The starting design was a 118-residue nanobody set against the small ribosomal subunit protein uS7 from Gammaproteobacteria. Residues are numbered sequentially along each chain, without an antibody numbering scheme.

Target sequence: MPRRRVVAKREVLPDPKFHNIGLAKFINVIMKDGKKSVAEKITYGALDSVANSKGTDGLEAFQKAIENISPMVEVKSRRVGGATYQVPVEVRPERRIALAMRWLVEASRKRGEKSMGMRLAGEIADAFENKGTAVKKKEDTHRMAEANKAFSHFRF

Starting nanobody: EVQLQASGGGLVQPGGSLRLSCAASGIILRDWVVSWYRQAPGKQREVVATITRLGRTYYQDSVEGRFTISRDMAKNTVYLQMNSLKPEDTAVYFCNAQNWDYLFDYYWGQGTQVTVSS

Computed backbone of the complex, before any changes:
Amino acid sequence: MPRRRVVAKREVLPDPKFHNIGLAKFINVIMKDGKKSVAEKITYGALDSVANSKGTDGLEAFQKAIENISPMVEVKSRRVGGATYQVPVEVRPERRIALAMRWLVEASRKRGEKSMGMRLAGEIADAFENKGTAVKKKEDTHRMAEANKAFSHFRF
Amino acid sequence: EVQLQASGGGLVQPGGSLRLSCAASGIILRDWVVSWYRQAPGKQREVVATITRLGRTYYQDSVEGRFTISRDMAKNTVYLQMNSLKPEDTAVYFCNAQNWDYLFDYYWGQGTQVTVSS
């Protein structure tokens, strides 16, 4: 009997503090082992820290940070005539946000601050100013796509 | 073009009632999560009430039991019924719409002033 994994298009419920769908999705991305309350505490603490340090609304800073991290293009490997090419493709809107959230979490975890909340706050603050490791990942992805633009006609 | 128009604010005595309306054009609110936010002078904007695409409702603790969010899909409008108003409810009220498939489809209406004078 196959392990049942329900992949349903269920309504993503707004987060309990800001009632924001994007933030709710992010909380799910940063969550480990189903510990949603821990992920919420980390996320809300980071937003409060960014709001205090930048003098702006924490949710708006988060949304700007995600926008700055979101890639517009990426490369995919394609076989054409027995050869493999890195082919630029446009990133679909849903994937742009998913990649941005993933890169934000990954970049945050690599930071040196003492807690995950402080690490996340630092990366959001950097990304808000179009800086930091997550934004650099976006920039590197775009650079790869530009370097391979000659192969655009091999898109899937 | 997406527009959200909030209306129904005004001056009311403590204990009074107001009904705010958020009428939408350019989108069909049935497919959107709609929230009311408020911002008092010198304070950060805070969420007050939310109605989801499936009609589930959420409220800030300080307004639960006094405020009711609802919608009329024929009029493409979301309402906030505010009863038992207190001076602490004085703020500019904004409506917000989000589509759960897209983070960047996130629109604000113009604010409507609610003043509860003691």

All structures and binding effects described here were computed, and experiments would be needed to confirm them.

The nanobody sat across a loop near the target's N-terminus and the neighbouring helices. In CDR3, Gln98 hydrogen-bonded to the backbone of the target's His19 and Ile21, while Trp100 lay against target residues Arg10, Glu11, Val12 and Ile21. Tyr102 rested on the target's Pro93, and Leu103 and Phe104 met its Ile66 and Ile97. From CDR2, Thr52 and Leu54 touched the target's Glu11. Val33 in CDR1 and Val47 in the framework contacted the target's Ile21 and His19, respectively.

## Variant 1: Arg56Leu and Phe104Leu

Together, Arg56Leu in CDR2 and Phe104Leu in CDR3 were predicted to be harmless but no help, so the starting design remained the running best. Arg56 had no steady partner, and its replacement only grazed the target's Leu13. At position 104, leucine traded phenylalanine's contacts with target Ile66 and Ile97 for Gln63 and Glu67. Binder Tyr58 gained the target's Pro14 while Gln98 and Trp100 lost some packing, so gains and losses may have cancelled.

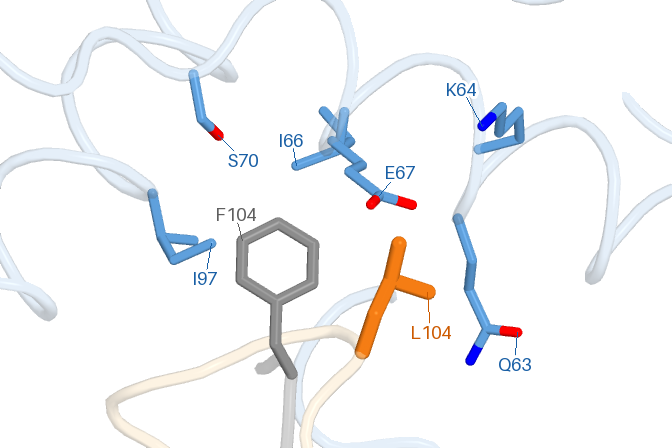
Phe104Leu near target Gln63, Ile66, Glu67 and Ile97, with the old side chain in gray, the new one in orange and target residues in blue. The close-ups each come from a single predicted structure, whose polar contacts are dashed; the text follows the consensus of the predictions, so the two can differ.

## Variant 2: Leu103Pro

Leu103Pro in CDR3 was predicted to strengthen binding greatly and became the running best. Leucine had lain against the target's Gly22, Ile66 and Ile97. Proline gave up Ile66, kept the other two, added Ile21 and formed a backbone hydrogen bond to target Asn20. Binder Asp101 also came to rest on the target's Glu94. Proline's ring restricts the backbone, so it may have held CDR3 in a shape suited to this surface while still providing nonpolar contact.

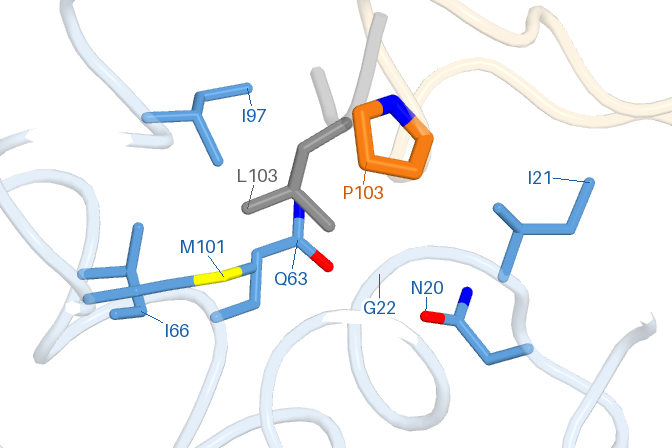
Leu103Pro with target Asn20, Ile21, Gly22, Ile66 and Ile97.

## Variant 3: Arg53Gln and Tyr58Glu

The CDR2 edits Arg53Gln and Tyr58Glu were predicted to be very harmful and were dropped. The variant could not be placed on the target with confidence. Previously, Arg53 had brushed the target's Glu11 and Tyr58 had covered its Leu13. Removing a positive charge near an acid and putting a negative charge beside a leucine were both plausible costs, but their shares could not be separated.

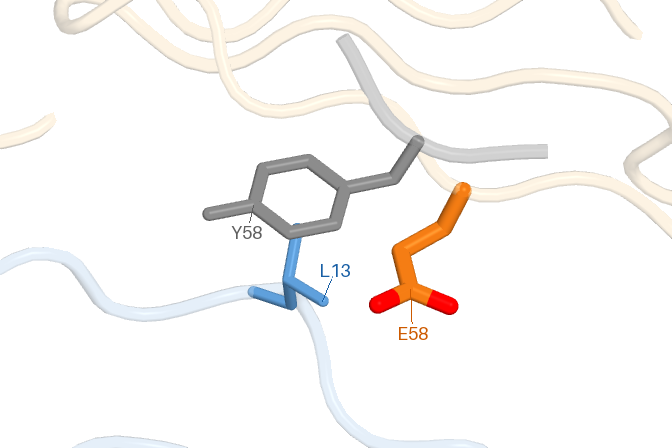
Tyr58Glu beside target Leu13.

## Variant 4: Thr50Ser

Thr50Ser in CDR2 was predicted to weaken binding sharply and was not kept. Threonine had packed against the target's Leu13, whereas serine, one methyl group smaller, hydrogen-bonded to its His19. The nanobody shifted, losing Tyr58's contact with Leu13 and Pro103's bond to target Asn20. New hydrogen bonds from binder Arg53 and Arg56 to the target's Glu11 did not compensate. The methyl group probably helped seat CDR2 on Leu13, a reminder that extra hydrogen bonds need not improve an interface.

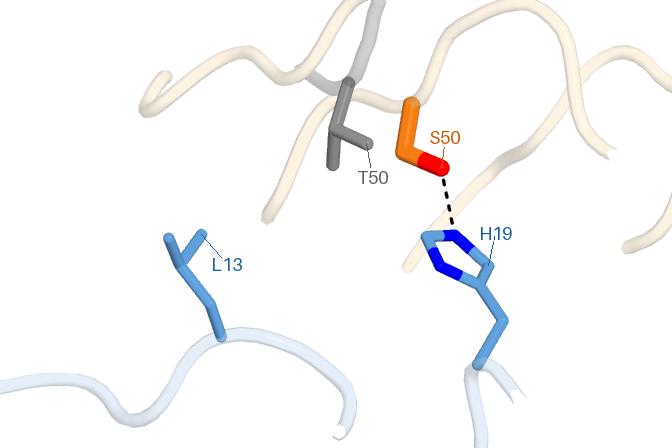
Thr50Ser with target Leu13 and His19.

## Variant 5: Trp100Lys and Pro103Asn

With Trp100Lys and Pro103Asn in CDR3, predicted binding weakened greatly, and the running best stood. No reliable pose emerged. Trp100 had spread across the target's Glu11, Val12, Ile21 and Lys25, and Pro103 had sat on its Ile21, Gly22 and Ile97. Lysine would bring a positive charge near Lys25 in place of a broad ring, while asparagine would relax the loop and offer a polar group to nonpolar neighbours. Either could have contributed.

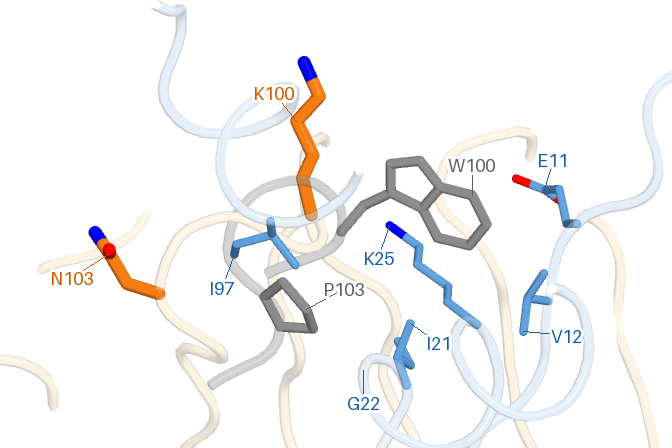
Trp100Lys and Pro103Asn laid onto the earlier design's pose, with target Glu11, Val12, Ile21, Gly22, Lys25 and Ile97.

## Variant 6: Trp100Tyr and Tyr102Leu

Trp100Tyr and Tyr102Leu in CDR3 were predicted to be helpful, and both entered the running best. Tyr100 preserved tryptophan's packing and its backbone hydrogen bond to target Lys25, and added a hydrogen bond to the backbone of target Val12. Leu102 rested on the target's Pro93, as tyrosine had. Binder Ser35, Val47 and Thr50 gained contacts with the target's His19, while Pro103 lost target Asn20 and Ile97, and Asp101 lost Glu94. An aromatic ring with a hydroxyl appeared well suited to the exposed backbone of the target loop, though the gain belonged to the pair.

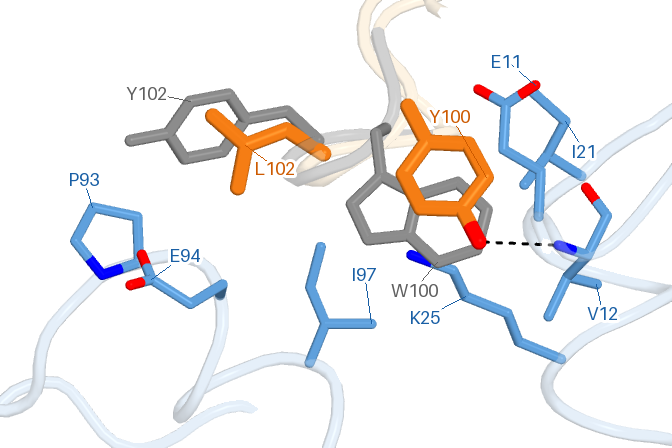
Trp100Tyr and Tyr102Leu with target Glu11, Val12, Ile21, Lys25 and Pro93.

## Variant 7: Tyr100Thr and Phe104Leu

Combining Tyr100Thr and Phe104Leu in CDR3 was predicted to be very harmful, and neither was retained. Threonine kept the target's Ile21 and the backbone bond to Lys25 but no longer reached Glu11 or Val12. Phe104 had by now settled among target Gly22, Phe62, Gln63, Ile66 and Met101, with a backbone bond to Gln63. Leucine lay instead on Gln63, Ile66, Glu67 and Ile97. Binder Arg53 also lost a salt bridge to Glu11. Since Phe104Leu had been tolerated in variant 1, the missing ring at position 100 was the likelier cause, although the surrounding design had changed.

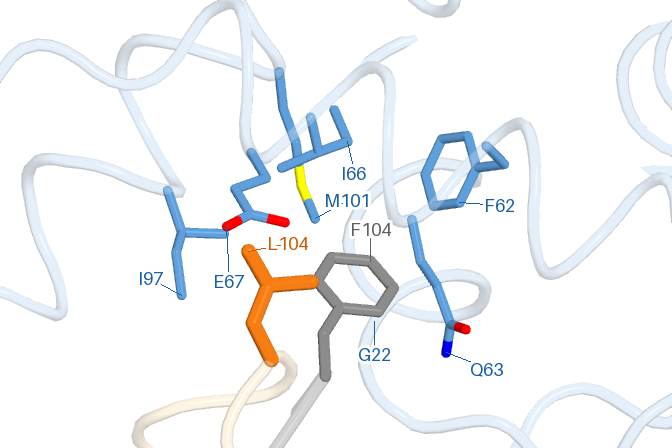
Phe104Leu with target Gly22, Phe62, Gln63, Ile66, Glu67, Ile97 and Met101.

## Variant 8: Phe104Val and Tyr106Glu

A large weakening of binding was predicted for Phe104Val with Tyr106Glu, both in CDR3, so they were discarded. The variant's position on the target was too uncertain to describe. Short, branched valine probably could not fill phenylalanine's space between the target's helices. Glutamate replaced a tyrosine that had hydrogen-bonded to target Gln63, changing both reach and charge.

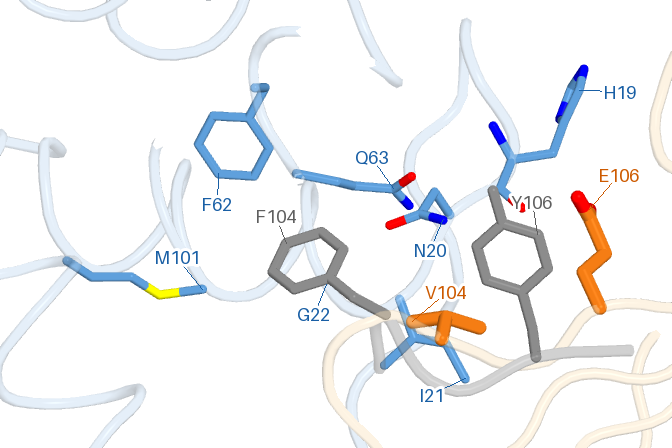
Phe104Val and Tyr106Glu with target Gly22, Phe62, Gln63 and Met101.

## Variant 9: Leu29Val

Leu29Val in CDR1 left predicted binding essentially unchanged and was not adopted. Neither side chain made steady contact with the target, which probably explained why a modest change in size mattered so little.

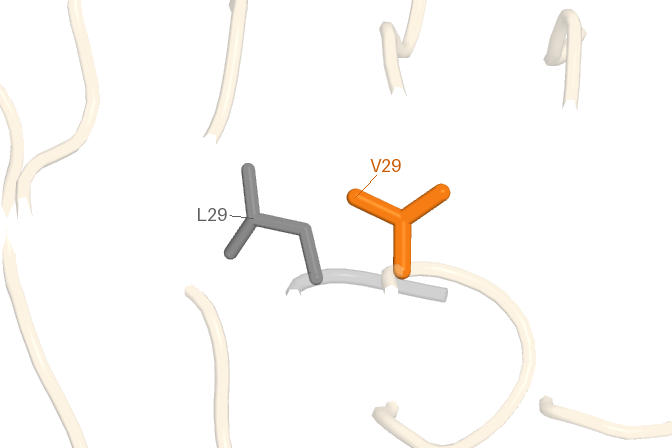
Leu29Val, with no target residue close enough to be drawn.

## Variant 10: Leu102Ser

Leu102Ser in CDR3 was predicted to weaken binding, so leucine stayed. It had packed on the target's Pro93, whereas serine only skimmed Pro93 and Ile97. A new backbone hydrogen bond from binder Leu54 to target Glu11 did not make up the difference. Both tyrosine and leucine had covered Pro93, suggesting that this position needed more nonpolar surface than serine offered.

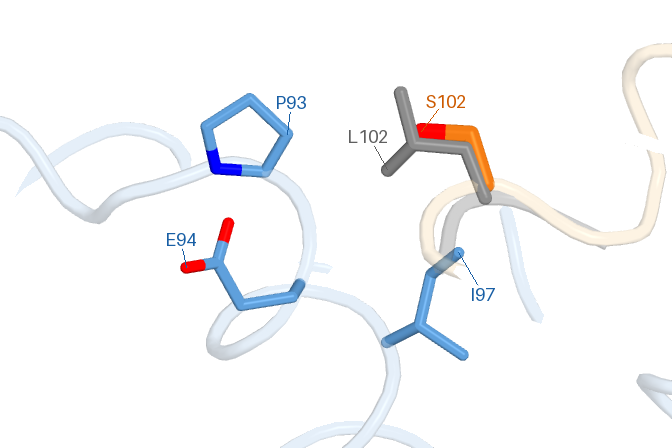
Leu102Ser near target Pro93, Glu94 and Ile97.

## Variant 11: Tyr100Trp and Phe104Tyr

The CDR3 pair Tyr100Trp and Phe104Tyr was predicted to be harmful and was set aside. Tryptophan kept the packing at position 100 but lost the hydrogen bond to target Val12. Tyr104 left the target's Gly22, Phe62 and Met101 and lay on Gln63, Ile66, Glu67 and Ile97. The pose shifted, and binder Ser35 and Tyr37 lost the target's His19, while Arg53 lost its salt bridge. The added hydroxyl may have fitted poorly in phenylalanine's largely nonpolar niche, but the edit at position 100 could also have been responsible.

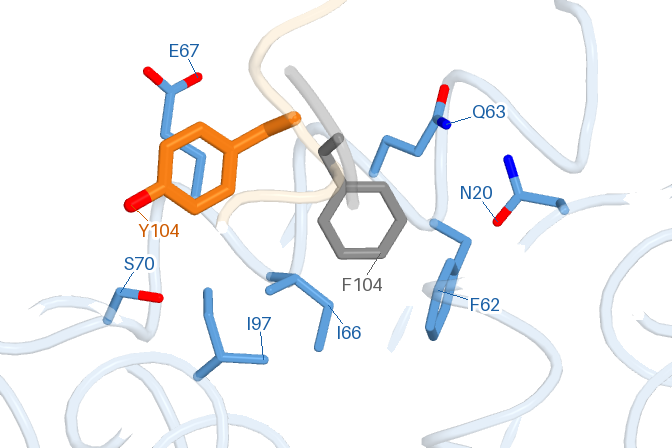
Phe104Tyr with target Phe62, Gln63, Ile66, Glu67 and Ile97.

## Variant 12: Phe104Tyr and Tyr106Leu

Phe104Tyr with Tyr106Leu in CDR3 was predicted to weaken binding, leaving the running best unchanged. Tyr104 again lacked contact with the target's Gly22, Phe62 and Met101, and binder Ser35 and Tyr37 again lost its His19. Leu106 merely brushed target Gln63, unable to supply tyrosine's hydrogen bond. The recurring rearrangement cast suspicion on Tyr104, although it was never tested alone.

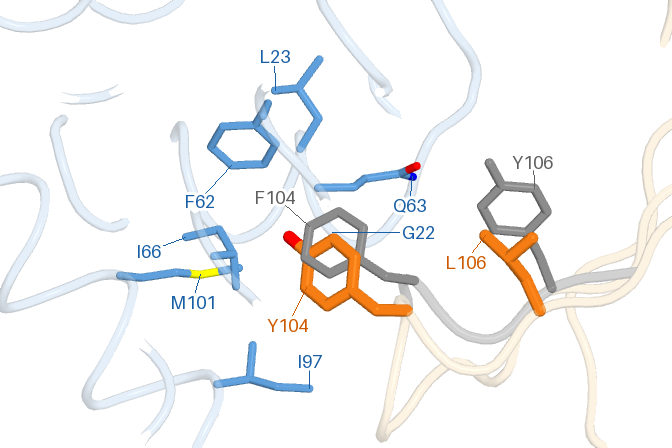
Phe104Tyr and Tyr106Leu with target Gly22, Phe62, Gln63, Ile66, Ile97 and Met101.

## Variant 13: Leu54Thr and Pro103Glu

Leu54Thr in CDR2 and Pro103Glu in CDR3 were predicted to do severe harm and were not carried forward. The complex could not be modelled with confidence. Leu54 had leaned on the target's Glu11, and Pro103 on its Ile21 and Gly22. Glutamate would remove proline's constraint and put a charge against a nonpolar patch. That reading agreed with variants 2 and 5, though threonine's part remained unknown.

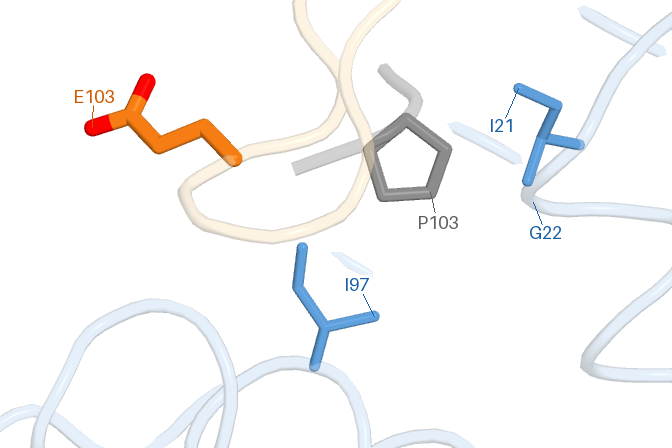
Pro103Glu laid onto the earlier design's pose, with target Ile21, Gly22 and Ile97.

## Variant 14: Leu54Gly and Arg56Lys

In CDR2, Leu54Gly and Arg56Lys were predicted to strengthen binding, giving a new running best. Glycine kept only a faint contact with the target's Glu11. Arg56 had been close to the target's like-charged Arg10, whereas lysine, though still positive, had no steady target contact. Binder Pro103 regained its bond to target Asn20, Tyr106 reached Leu59, and framework Trp108 met His19 as Ser35, Val47 and Thr50 released it. Reduced repulsion or a more flexible CDR2 might have allowed this reseating.

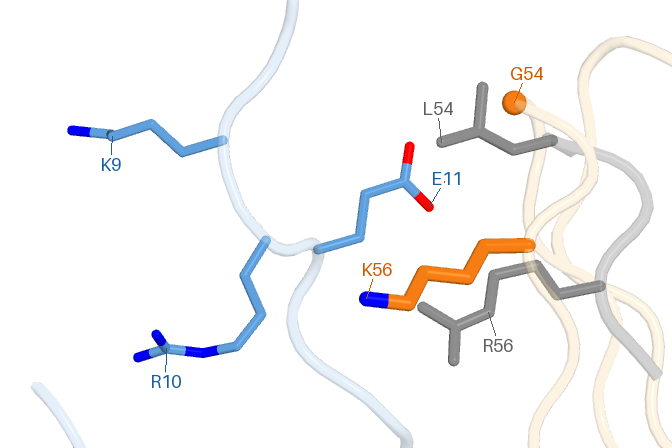
Leu54Gly and Arg56Lys near target Lys9, Arg10 and Glu11.

## Variant 15: Ile28Asn and Tyr58Met

Ile28Asn in CDR1 and Tyr58Met in CDR2 were predicted to be harmful and were not kept. Position 28 had no steady target contact before or after. Methionine left the target's Leu13 for Pro14 and His19, and the pose shifted. Binder Val47 and Thr50 picked up His19, but Tyr37 lost it, and the hydrogen bonds from Gln98 to its backbone and from Pro103 to target Asn20 disappeared. Losing the ring on Leu13 was the more direct explanation, though an effect on CDR1 could not be excluded.

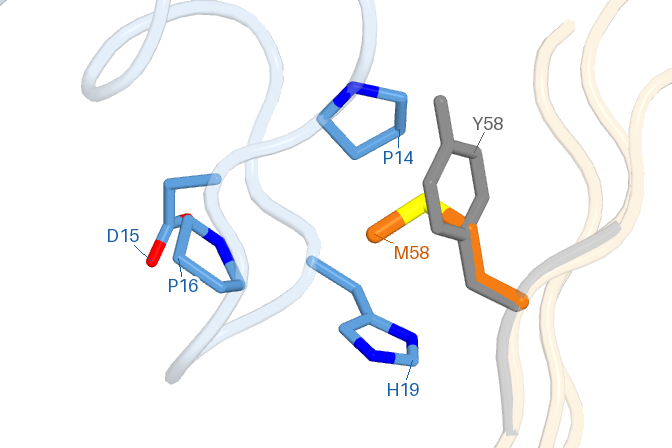
Tyr58Met, with the old binder laid onto the new pose, near target Pro14, Asp15, Pro16 and His19.

## The final design

Variant 14 was the best overall, carrying Leu54Gly, Arg56Lys, Trp100Tyr, Tyr102Leu and Leu103Pro. It was predicted to bind far more strongly than the start, and its interface was modelled with confidence.

Final nanobody: EVQLQASGGGLVQPGGSLRLSCAASGIILRDWVVSWYRQAPGKQREVVATITRGGKTYYQDSVEGRFTISRDMAKNTVYLQMNSLKPEDTAVYFCNAQNYDLPFDYYWGQGTQVTVSS

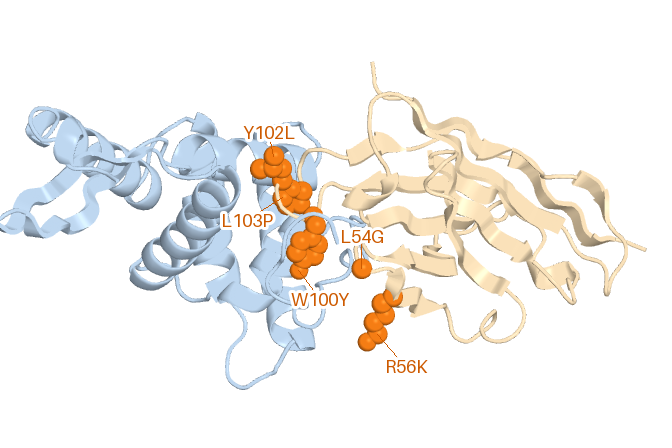
The whole final complex, with the target in pale blue, the binder in pale orange and side chains that differ from the start as orange spheres.

The predictions favored an interface carried mainly by CDR3. They preferred proline at binder position 103 against the target's Asn20 to Gly22, and a nonpolar side chain such as leucine at 102 over its Pro93. At 100 they favored an aromatic ring, with tyrosine also bonding to the backbone of target Val12. Phenylalanine at 104 and tyrosine at 106 lay against the target helix running from Leu59 to Ile66, although the evidence for both came from paired edits. Gln98, never varied, bonded to the backbone of target His19 and Ile21.

In CDR2, the predictions favored keeping Thr50, with Tyr58 on the target's Leu13 and Arg53 paired with its Glu11. Glycine at 54 with lysine at 56 suited the region near target Arg10. The changes to avoid were serine at 50 or 102 and, less certainly, small or charged side chains at 100, polar replacements for Pro103, valine or tyrosine at 104, and loss of the ring at 58.